# Substitutions in a nanobody against a GntR-type helix-turn-helix protein

The target is an HTH gntR-type domain-containing protein from Paenibacillus.

Target sequence: MQLNFNSPIPIYMQMVDEVKKALARGELAPGDKIPSHKEQAQISKVNPNTVQKAYQEMEREGLTETLRGQGTFIKNDPTMLIQIRSEMAQAAVRQFIDEMQGLGMVPDEMERMLHEGLHPKGKKGGNNRDET

Starting nanobody, with residues numbered sequentially from the first: QVKLEESGGGLVQAGRSLRLSCAASEHDKYITRMGWFRQAPGKERESVAVIRNNGGITSYADSVKGRFTISRDNAKKTLYLQMNSLKPEDTAVYYCAARLLLGRTYDSWGQGTQVTVSS

The two are predicted to dock like this:
């Protein structure tokens, strides 16, 4: 996790964003148990009060739930995960468009590049599960 | 926080195989990624293979694809690297590393195990 202590974005919000990114990447799954806020403060080396605020915010957003005597879990809610993945995908598309516009490409060229990338001659249909 | 211990390194002839093991202890239930890294003399440490917590997503360096296989036995809390068709270029110190949820990238490292591939 990369935290930016010089950012105007509060550390607790950066932590919430990193949990969402972990979900989008498949590093966390709906229903997974996560550390207590106290344990997480030790793992992340962040002030415990800041971590507690991050956990409160995740629960308010419906990202997590706390089960008495069992701990804190990623909420098993397919709508939440779909929305997070959609947001991450849209961000990637915007970055692609910005970079290609910087190269002077027009939309038809971008569509052609995406089609070729999804259907390369030396590969079977877009399997990229062997990445990082 | 997470203690990692590598084993299985040694001297081996080119074309042969080795299997590296990495045992994880304490706090391993929050591991989100594990990986194998290597450092050859005079070179920077490089990622070799990475496996995500769900065990279904793996990633490999181009130089080892098709020869190396990363796997994890969750019951034994052990990470493996099967290295087939070894080449002299695979000679390096191999490190096991782990990342916990919201930890730094790879902040838990083993001490390393030497792999030497003779021609």

Every structure and every ranking described here comes from computer modelling, and nothing was measured in the laboratory.

Trial 1. The substitution is Asn54 to Ala, in the nanobody's CDR2 loop. It ranks about the same as the starting design, which stays the working design. Asn54 makes only slight contact with the target's Gly26. In the model, Ala54 sits closer, with a backbone-to-backbone hydrogen bond to Gly26 and packing against the target's Glu27 and Leu28, while the binder's Leu102 also reaches the target's Met15. These added contacts bring no predicted gain, and the contacts themselves do not show why.

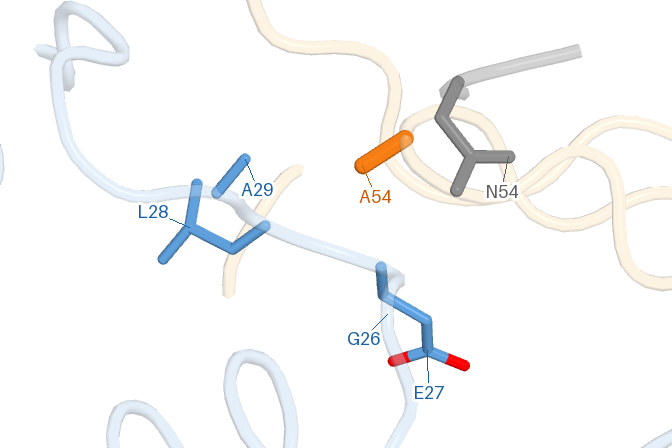
Asn54 to Ala beside the target's Gly26, Glu27, Leu28 and Ala29, with the old side chain in gray, the new one in orange and the target's residues in blue. Dashes in these pictures mark polar contacts in a single prediction; the description keeps to bonds found in a majority of the models.

Trial 2. Arg33 to Ala, in CDR1, leaves computed binding roughly level, and the working design is unchanged. Arg33 forms a salt bridge with the target's Glu27 but also lies near the target's Arg25, which carries the same positive charge. Ala33 has no lasting contact with the target. Elsewhere, the side chain of the binder's Asn54 gains a hydrogen bond to the backbone of Arg25, and the binder's Arg104 packs on the target's Leu3. Perhaps losing an attraction and a repulsion together roughly balances out.

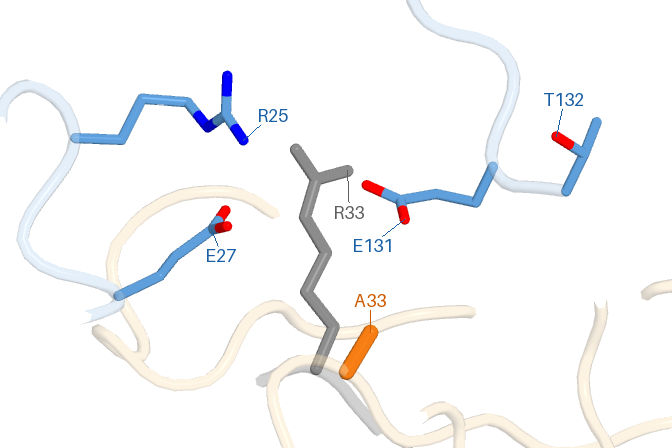
Arg33 to Ala, shown with the target's Arg25, Glu27, Glu131 and Thr132.

Trial 3. Leu100 to Gln, in the long CDR3 loop, ranks better than the working design and replaces it. Leu100 packs on the target's Ile43, and Gln100 does the same. The substitution exchanges a greasy side chain for a polar one of similar length without changing the listed contact, so the contacts do not explain the predicted improvement.

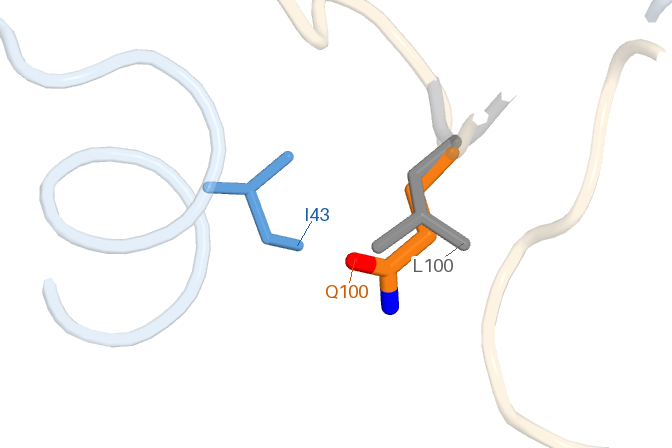
Leu100 to Gln next to the target's Ile43.

Trial 4. Four neighbouring CDR3 residues change together: Leu101 to Val, Leu102 to Trp, Gly103 to Ser and Arg104 to Phe. The variant ranks far worse, and the working design is kept. Before the change, Leu101 packs on the target's Leu28 and Ile34, and its backbone hydrogen-bonds to Gln40. Leu102 packs among Met1, Met15, Glu18, Val19 and Gln40, with a backbone hydrogen bond to Ser44. Gly103 pairs backbone to backbone with Met1, and Arg104 packs on Phe5 and Ser44. The model cannot place the variant with confidence, so its new contacts cannot be read. The much bulkier Trp102 may be hard to accommodate, but with four substitutions at once the blame cannot be assigned.

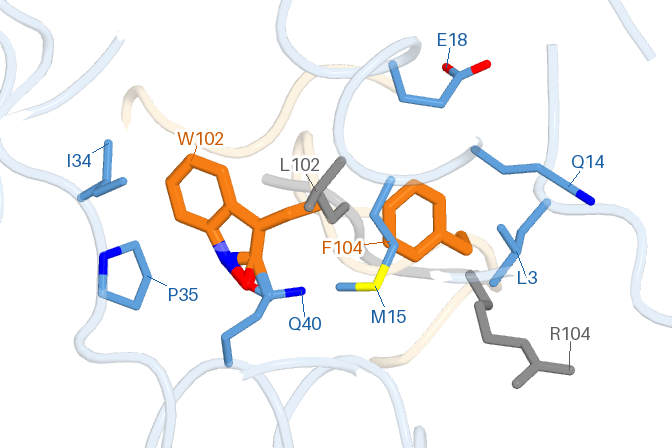
Leu102 to Trp and Arg104 to Phe, with the target's Leu3, Gln14, Met15, Glu18, Ile34, Pro35 and Gln40.

Trial 5. Tyr30 to Leu, in CDR1, ranks worse, and the working design stands. Tyr30 packs on the target's Lys33, Ile34 and Pro35. Leu30 still reaches Ile34 and now touches Leu28, but it gives up Lys33 and Pro35. The salt bridge between the binder's Arg33 and the target's Glu27 also disappears. A likely reason is that Leu, lacking an aromatic ring, covers this patch less well.

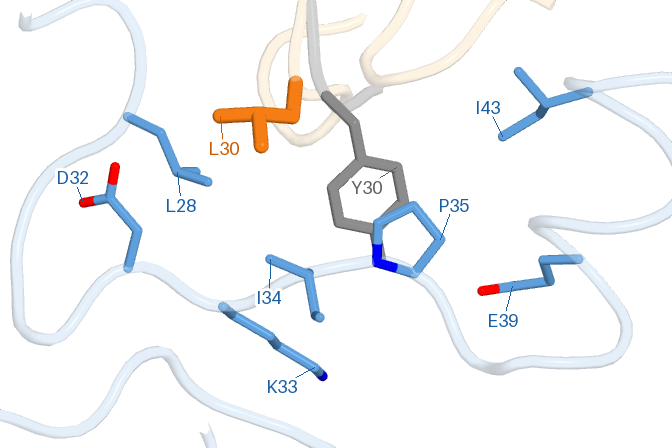
Tyr30 to Leu near the target's Leu28, Asp32, Lys33, Ile34, Pro35, Glu39 and Ile43.

Trial 6. Leu102 to Ile, in CDR3, sends computed binding far down, so the working design does not change. Leu102 packs among the target's Met1, Met15, Glu18, Val19 and Gln40, while its backbone hydrogen-bonds to Ser44. With Ile102 the modelled pose is too uncertain to describe. The two side chains have the same atoms and are equally greasy, differing only in where they branch, so the site appears to be sensitive to shape.

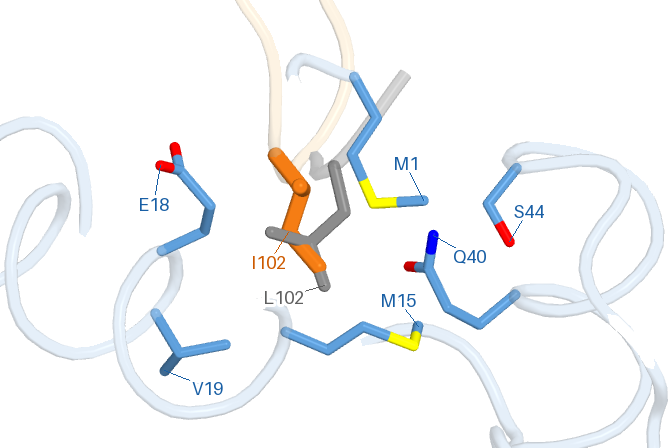
Leu102 to Ile among the target's Met1, Met15, Glu18, Val19, Gln40 and Ser44.

Trial 7. Gly103 to Ala, one position along in CDR3, ranks better and becomes the working design. The backbone-to-backbone hydrogen bond with the target's Met1 is present before and after. Nearby, the binder's Arg104 trades its packing on the target's Ser44 for a side-chain hydrogen bond to that residue's backbone. Ala is less flexible than Gly, which may help the loop hold its shape while adding very little bulk.

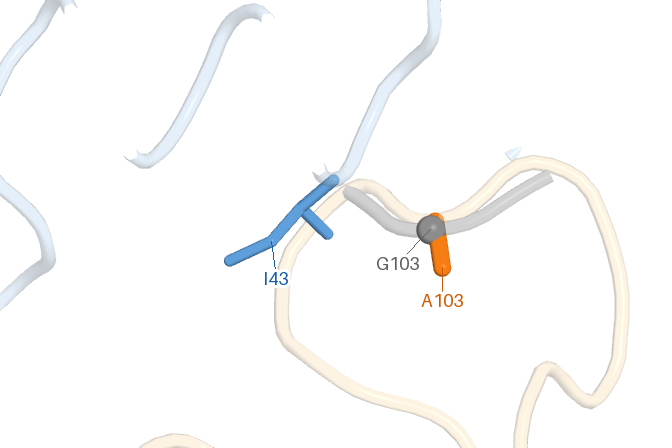
Gly103 to Ala, drawn with the target's Ile43.

Trial 8. Ile57 to Lys, in CDR2, makes next to no difference to the ranking, and the working design is retained. Ile57 only grazes the target's Arg25, and Lys57 has no lasting contact at all. A position with so little contact has little to lose, which would fit the flat result.

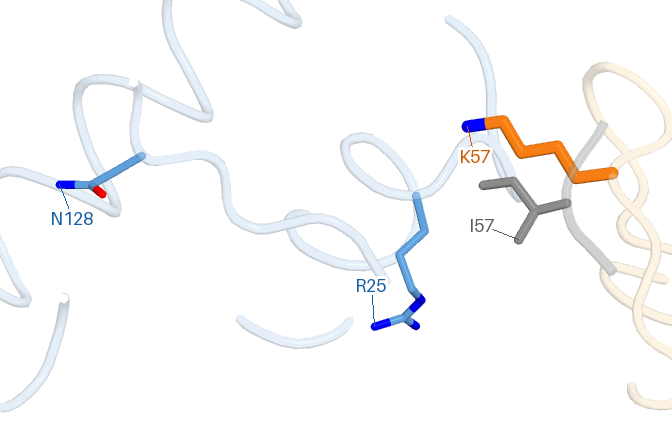
Ile57 to Lys, with the target's Arg25 and Asn128.

Trial 9. Leu102 to Val, in CDR3, ranks far worse, and the working design remains in place. Here the pose can be read. Val102 keeps its backbone hydrogen bond to the target's Ser44 and its packing on Glu18 and Gln40, and it picks up Leu3, but it loses Met1 and Val19. Other contacts go too: the binder's Tyr30 no longer packs on Lys33, Thr32 leaves Glu27, and Ala103 loses its backbone hydrogen bond with Met1. Val is smaller than Leu and probably fills the site less completely.

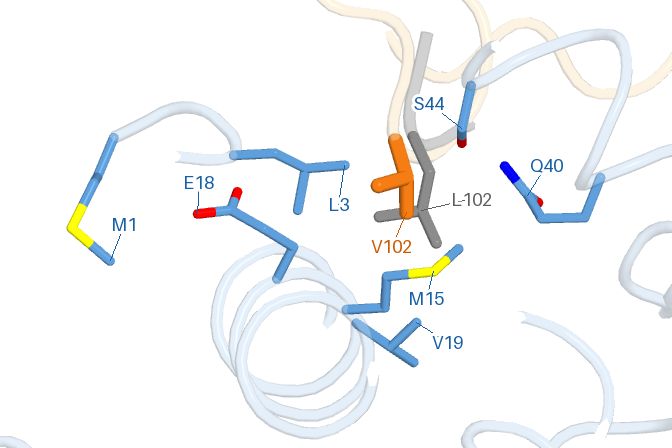
Leu102 to Val, with the target's Met1, Leu3, Met15, Glu18, Val19, Gln40 and Ser44.

Trial 10. Gln100 to Ile, in CDR3, drops far down the ranking, and the working design is not replaced. Gln100 packs on the target's Ile43. For Ile100 the model offers no pose reliable enough to interpret. The substitution removes a polar side chain, and the listed contact gives no reason for so large a fall.

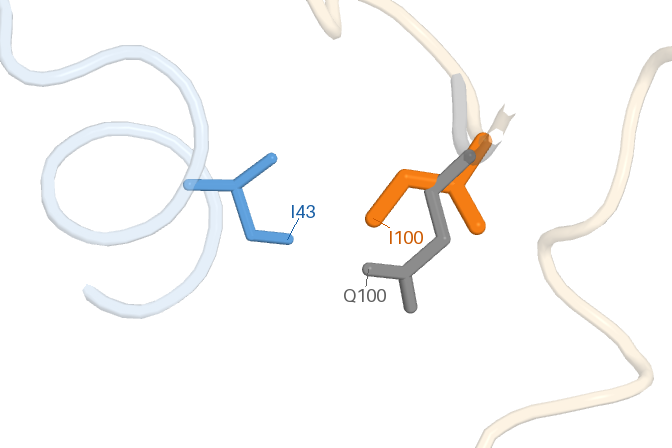
Gln100 to Ile beside the target's Ile43.

Trial 11. Ala103 to Lys, in CDR3, lowers computed binding by a large margin, leaving the working design as it was. Ala103 takes part through its backbone, which hydrogen-bonds to the backbone of the target's Met1. No trustworthy placement is predicted for Lys103. A long, charged side chain is probably too large for a place where Ala fits.

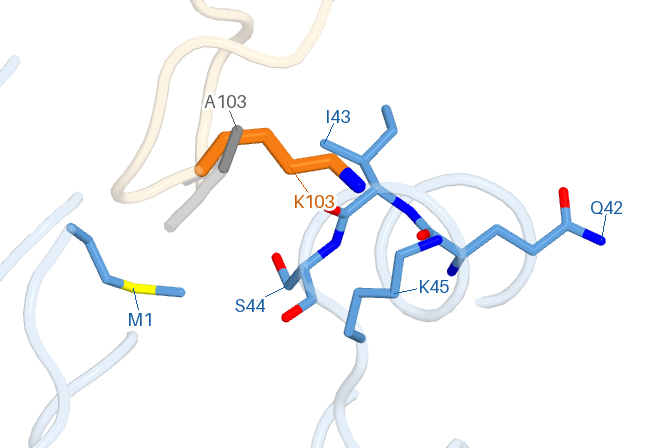
Ala103 to Lys, with the variant laid onto the earlier design's pose, near the target's Met1, Gln42, Ile43, Ser44 and Lys45.

Trial 12. Four substitutions arrive together: Ile31 to Val in CDR1, Asn54 to Ala and Ile57 to Arg in CDR2, and Arg99 to Lys in CDR3. The combination ranks better and is carried forward as the working design. The clearest change is at position 54. Asn54 packs on the target's Gly26 and bonds to its backbone through the side chain; Ala54 bonds to Gly26 backbone to backbone and also packs on Glu27 and Leu28. Position 31 has no lasting target contact before or after, position 57 stays at the edge of Arg25, and position 99 stays at the edge of Met1. Asn54 to Ala alone was neutral in an earlier background, so the gain cannot be credited to any one substitution.

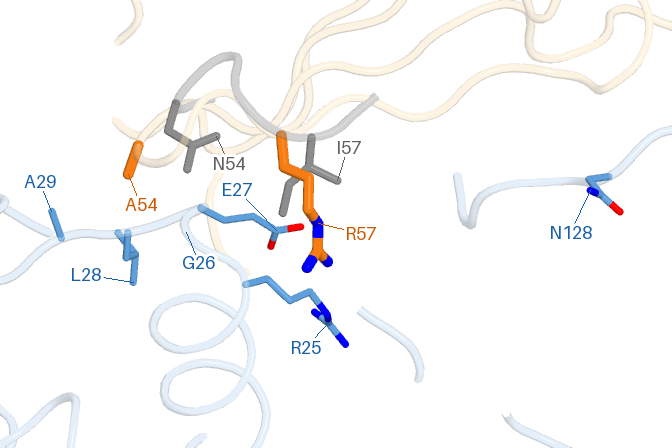
Asn54 to Ala and Ile57 to Arg, with the target's Arg25, Gly26, Glu27, Leu28, Ala29 and Asn128.

Trial 13. Tyr30 to Phe, in CDR1, ranks about the same, and the working design holds its place. Tyr30 packs on the target's Lys33, Ile34, Pro35 and Glu39 and hydrogen-bonds to Glu39. Phe30 keeps the first three contacts but loses Glu39, and the binder's Arg33 stops packing on Glu27. Phe is Tyr without the hydroxyl group, so the aromatic ring seems to matter more here than the hydrogen bond.

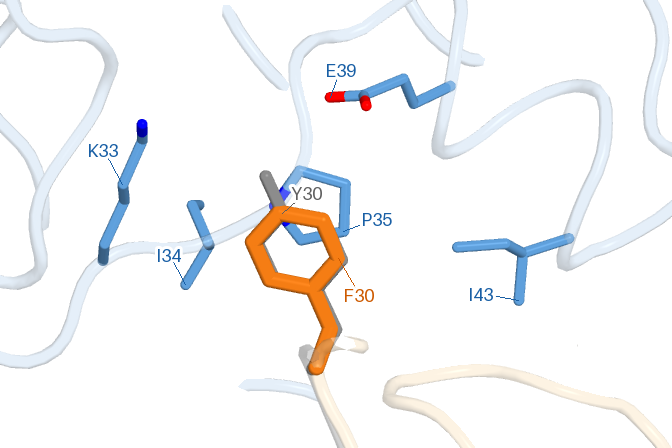
Tyr30 to Phe, with the target's Lys33, Ile34, Pro35, Glu39 and Ile43.

Trial 14. This variant combines Thr32 to Ile and Arg33 to Ser in CDR1, Ala54 to Gly in CDR2 and Gln100 to Leu in CDR3. It ranks worse, and the working design is untouched. Thr32 packs on the target's Glu27 and Leu28, whereas Ile32 only skims Glu27. Ser33 has no lasting contact where Arg33 had a salt bridge with Glu27, and Gly54 keeps just a slight touch on Gly26. Leu100 still packs on Ile43. The whole pose shifts, costing the binder's Tyr30 its hydrogen bond to Glu39; in return, the side chain of Asn53 bonds to the backbone of Glu27 and Arg104 packs on Leu3. The lost charge pairing may contribute, but the four effects cannot be separated.

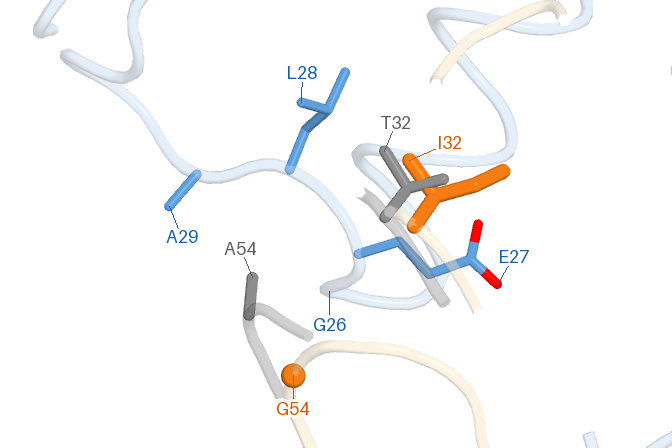
Ala54 to Gly and Thr32 to Ile around the target's Gly26, Glu27, Leu28 and Ala29.

Trial 15. Ala54 to Asp, in CDR2, reduces computed binding, and the working design continues unchanged. Ala54 hydrogen-bonds backbone to backbone with the target's Gly26 and packs on Gly26, Glu27 and Leu28; Asp54 keeps only the packing on Gly26. The binder's Arg52 gains a side-chain hydrogen bond to the backbone of Arg25, but Tyr30 loses its bond to Glu39 and Arg33 its packing on Glu27. A negative charge near the negatively charged Glu27 is a plausible cause.

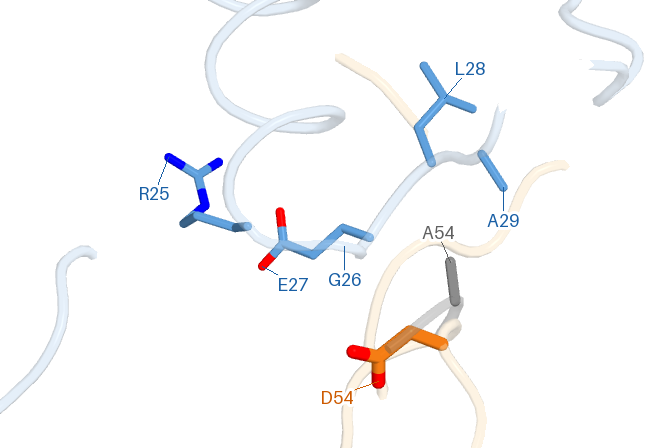
Ala54 to Asp, with the target's Arg25, Gly26, Glu27, Leu28 and Ala29.

Trial 16. Ala103 to Pro, in CDR3, ranks far worse, and the working design stays. Ala103 contributes its backbone hydrogen bond with the target's Met1. The model gives no dependable pose for Pro103, so the fate of that bond is unknown. Pro has a rigid ring that restricts the backbone, which may not suit the loop at this point.

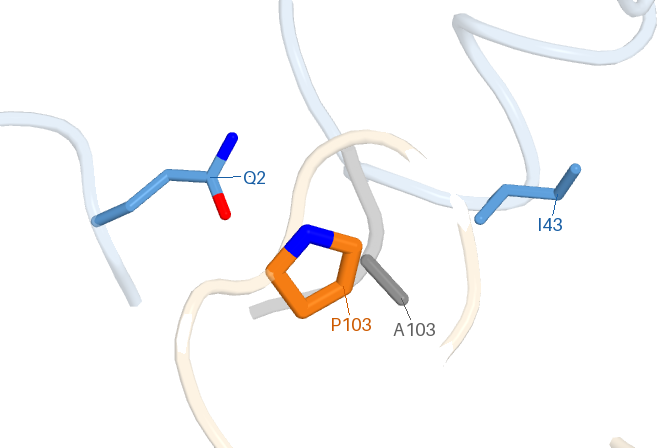
Ala103 to Pro, with the target's Gln2 and Ile43.

Trial 17. Asp107 to Gln, late in CDR3, barely moves the ranking, and the working design is kept. Asp107 lightly brushes the target's Ile43, while the Gln107 side chain hydrogen-bonds to that residue's backbone. At the same time, the binder's Arg33 loses its packing on Glu27. The new bond and the lost packing may offset each other.

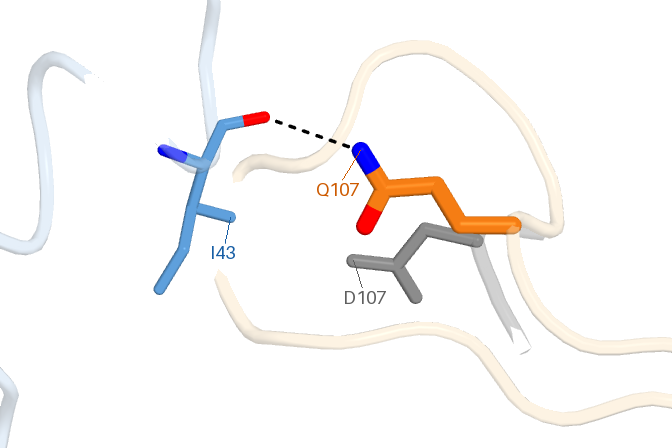
Asp107 to Gln beside the target's Ile43.

Trial 18. Arg33 to Lys, in CDR1, ranks better and becomes the working design. Arg33 packs on the target's Glu27 and forms a salt bridge with it, but sits close to the like-charged Arg25. Lys33 keeps both contacts with Glu27, and the close approach to Arg25 is no longer seen. Two smaller contacts go: the binder's Ala54 with Glu27, and Arg104 with Phe5. Keeping the attraction while easing the repulsion is a reasonable explanation.

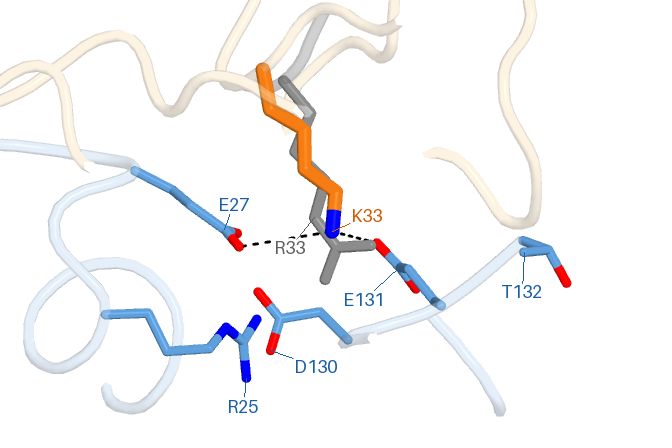
Arg33 to Lys, with the target's Arg25, Glu27, Asp130, Glu131 and Thr132.

The last working design is the best overall, and it ranks far better than the starting nanobody. It carries Ile31 to Val, Arg33 to Lys, Asn54 to Ala, Ile57 to Arg, Arg99 to Lys, Leu100 to Gln and Gly103 to Ala.

Best design: QVKLEESGGGLVQAGRSLRLSCAASEHDKYVTKMGWFRQAPGKERESVAVIRNAGGRTSYADSVKGRFTISRDNAKKTLYLQMNSLKPEDTAVYYCAAKQLLARTYDSWGQGTQVTVSS

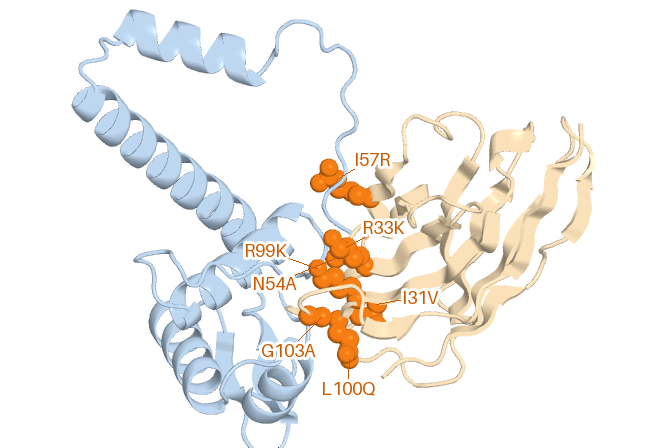
The whole final complex, with the target in pale blue, the binder in pale orange and the side chains that differ from the start as orange spheres.

What this target wants, according to the predictions, is a CDR3 that fits closely and a CDR1 and CDR2 that respect its charges. Position 102 carries the most demanding contact. The predictions favor Leu there, among the target's Met1, Met15, Glu18, Val19 and Gln40; Ile and Val each rank far worse alone, as does a group containing Trp. Position 103 favors Ala over Gly, while Lys and Pro are best avoided. At position 100, Gln is preferred to Leu or Ile, although its contact with Ile43 does not reveal why.

In CDR1, position 30 calls for an aromatic ring against Lys33, Ile34 and Pro35: Tyr and Phe rank alike, and Leu ranks worse. Position 33 favors Lys, which pairs with Glu27 without crowding Arg25. Ala was tolerated there in an earlier background, so the salt bridge looks helpful rather than essential.

In CDR2, position 54 suits a small, uncharged residue beside Gly26, and Asp is disfavored. Ala matched Asn when tested alone, so its advantage remains unproven. Position 57 tolerates a change to Lys, and the value of Arg there is known only as part of a group, as are the changes at positions 31 and 99. Leu101 and Arg104 make several contacts in the best design but were altered only alongside their neighbours, so keeping them is the cautious choice rather than a tested rule.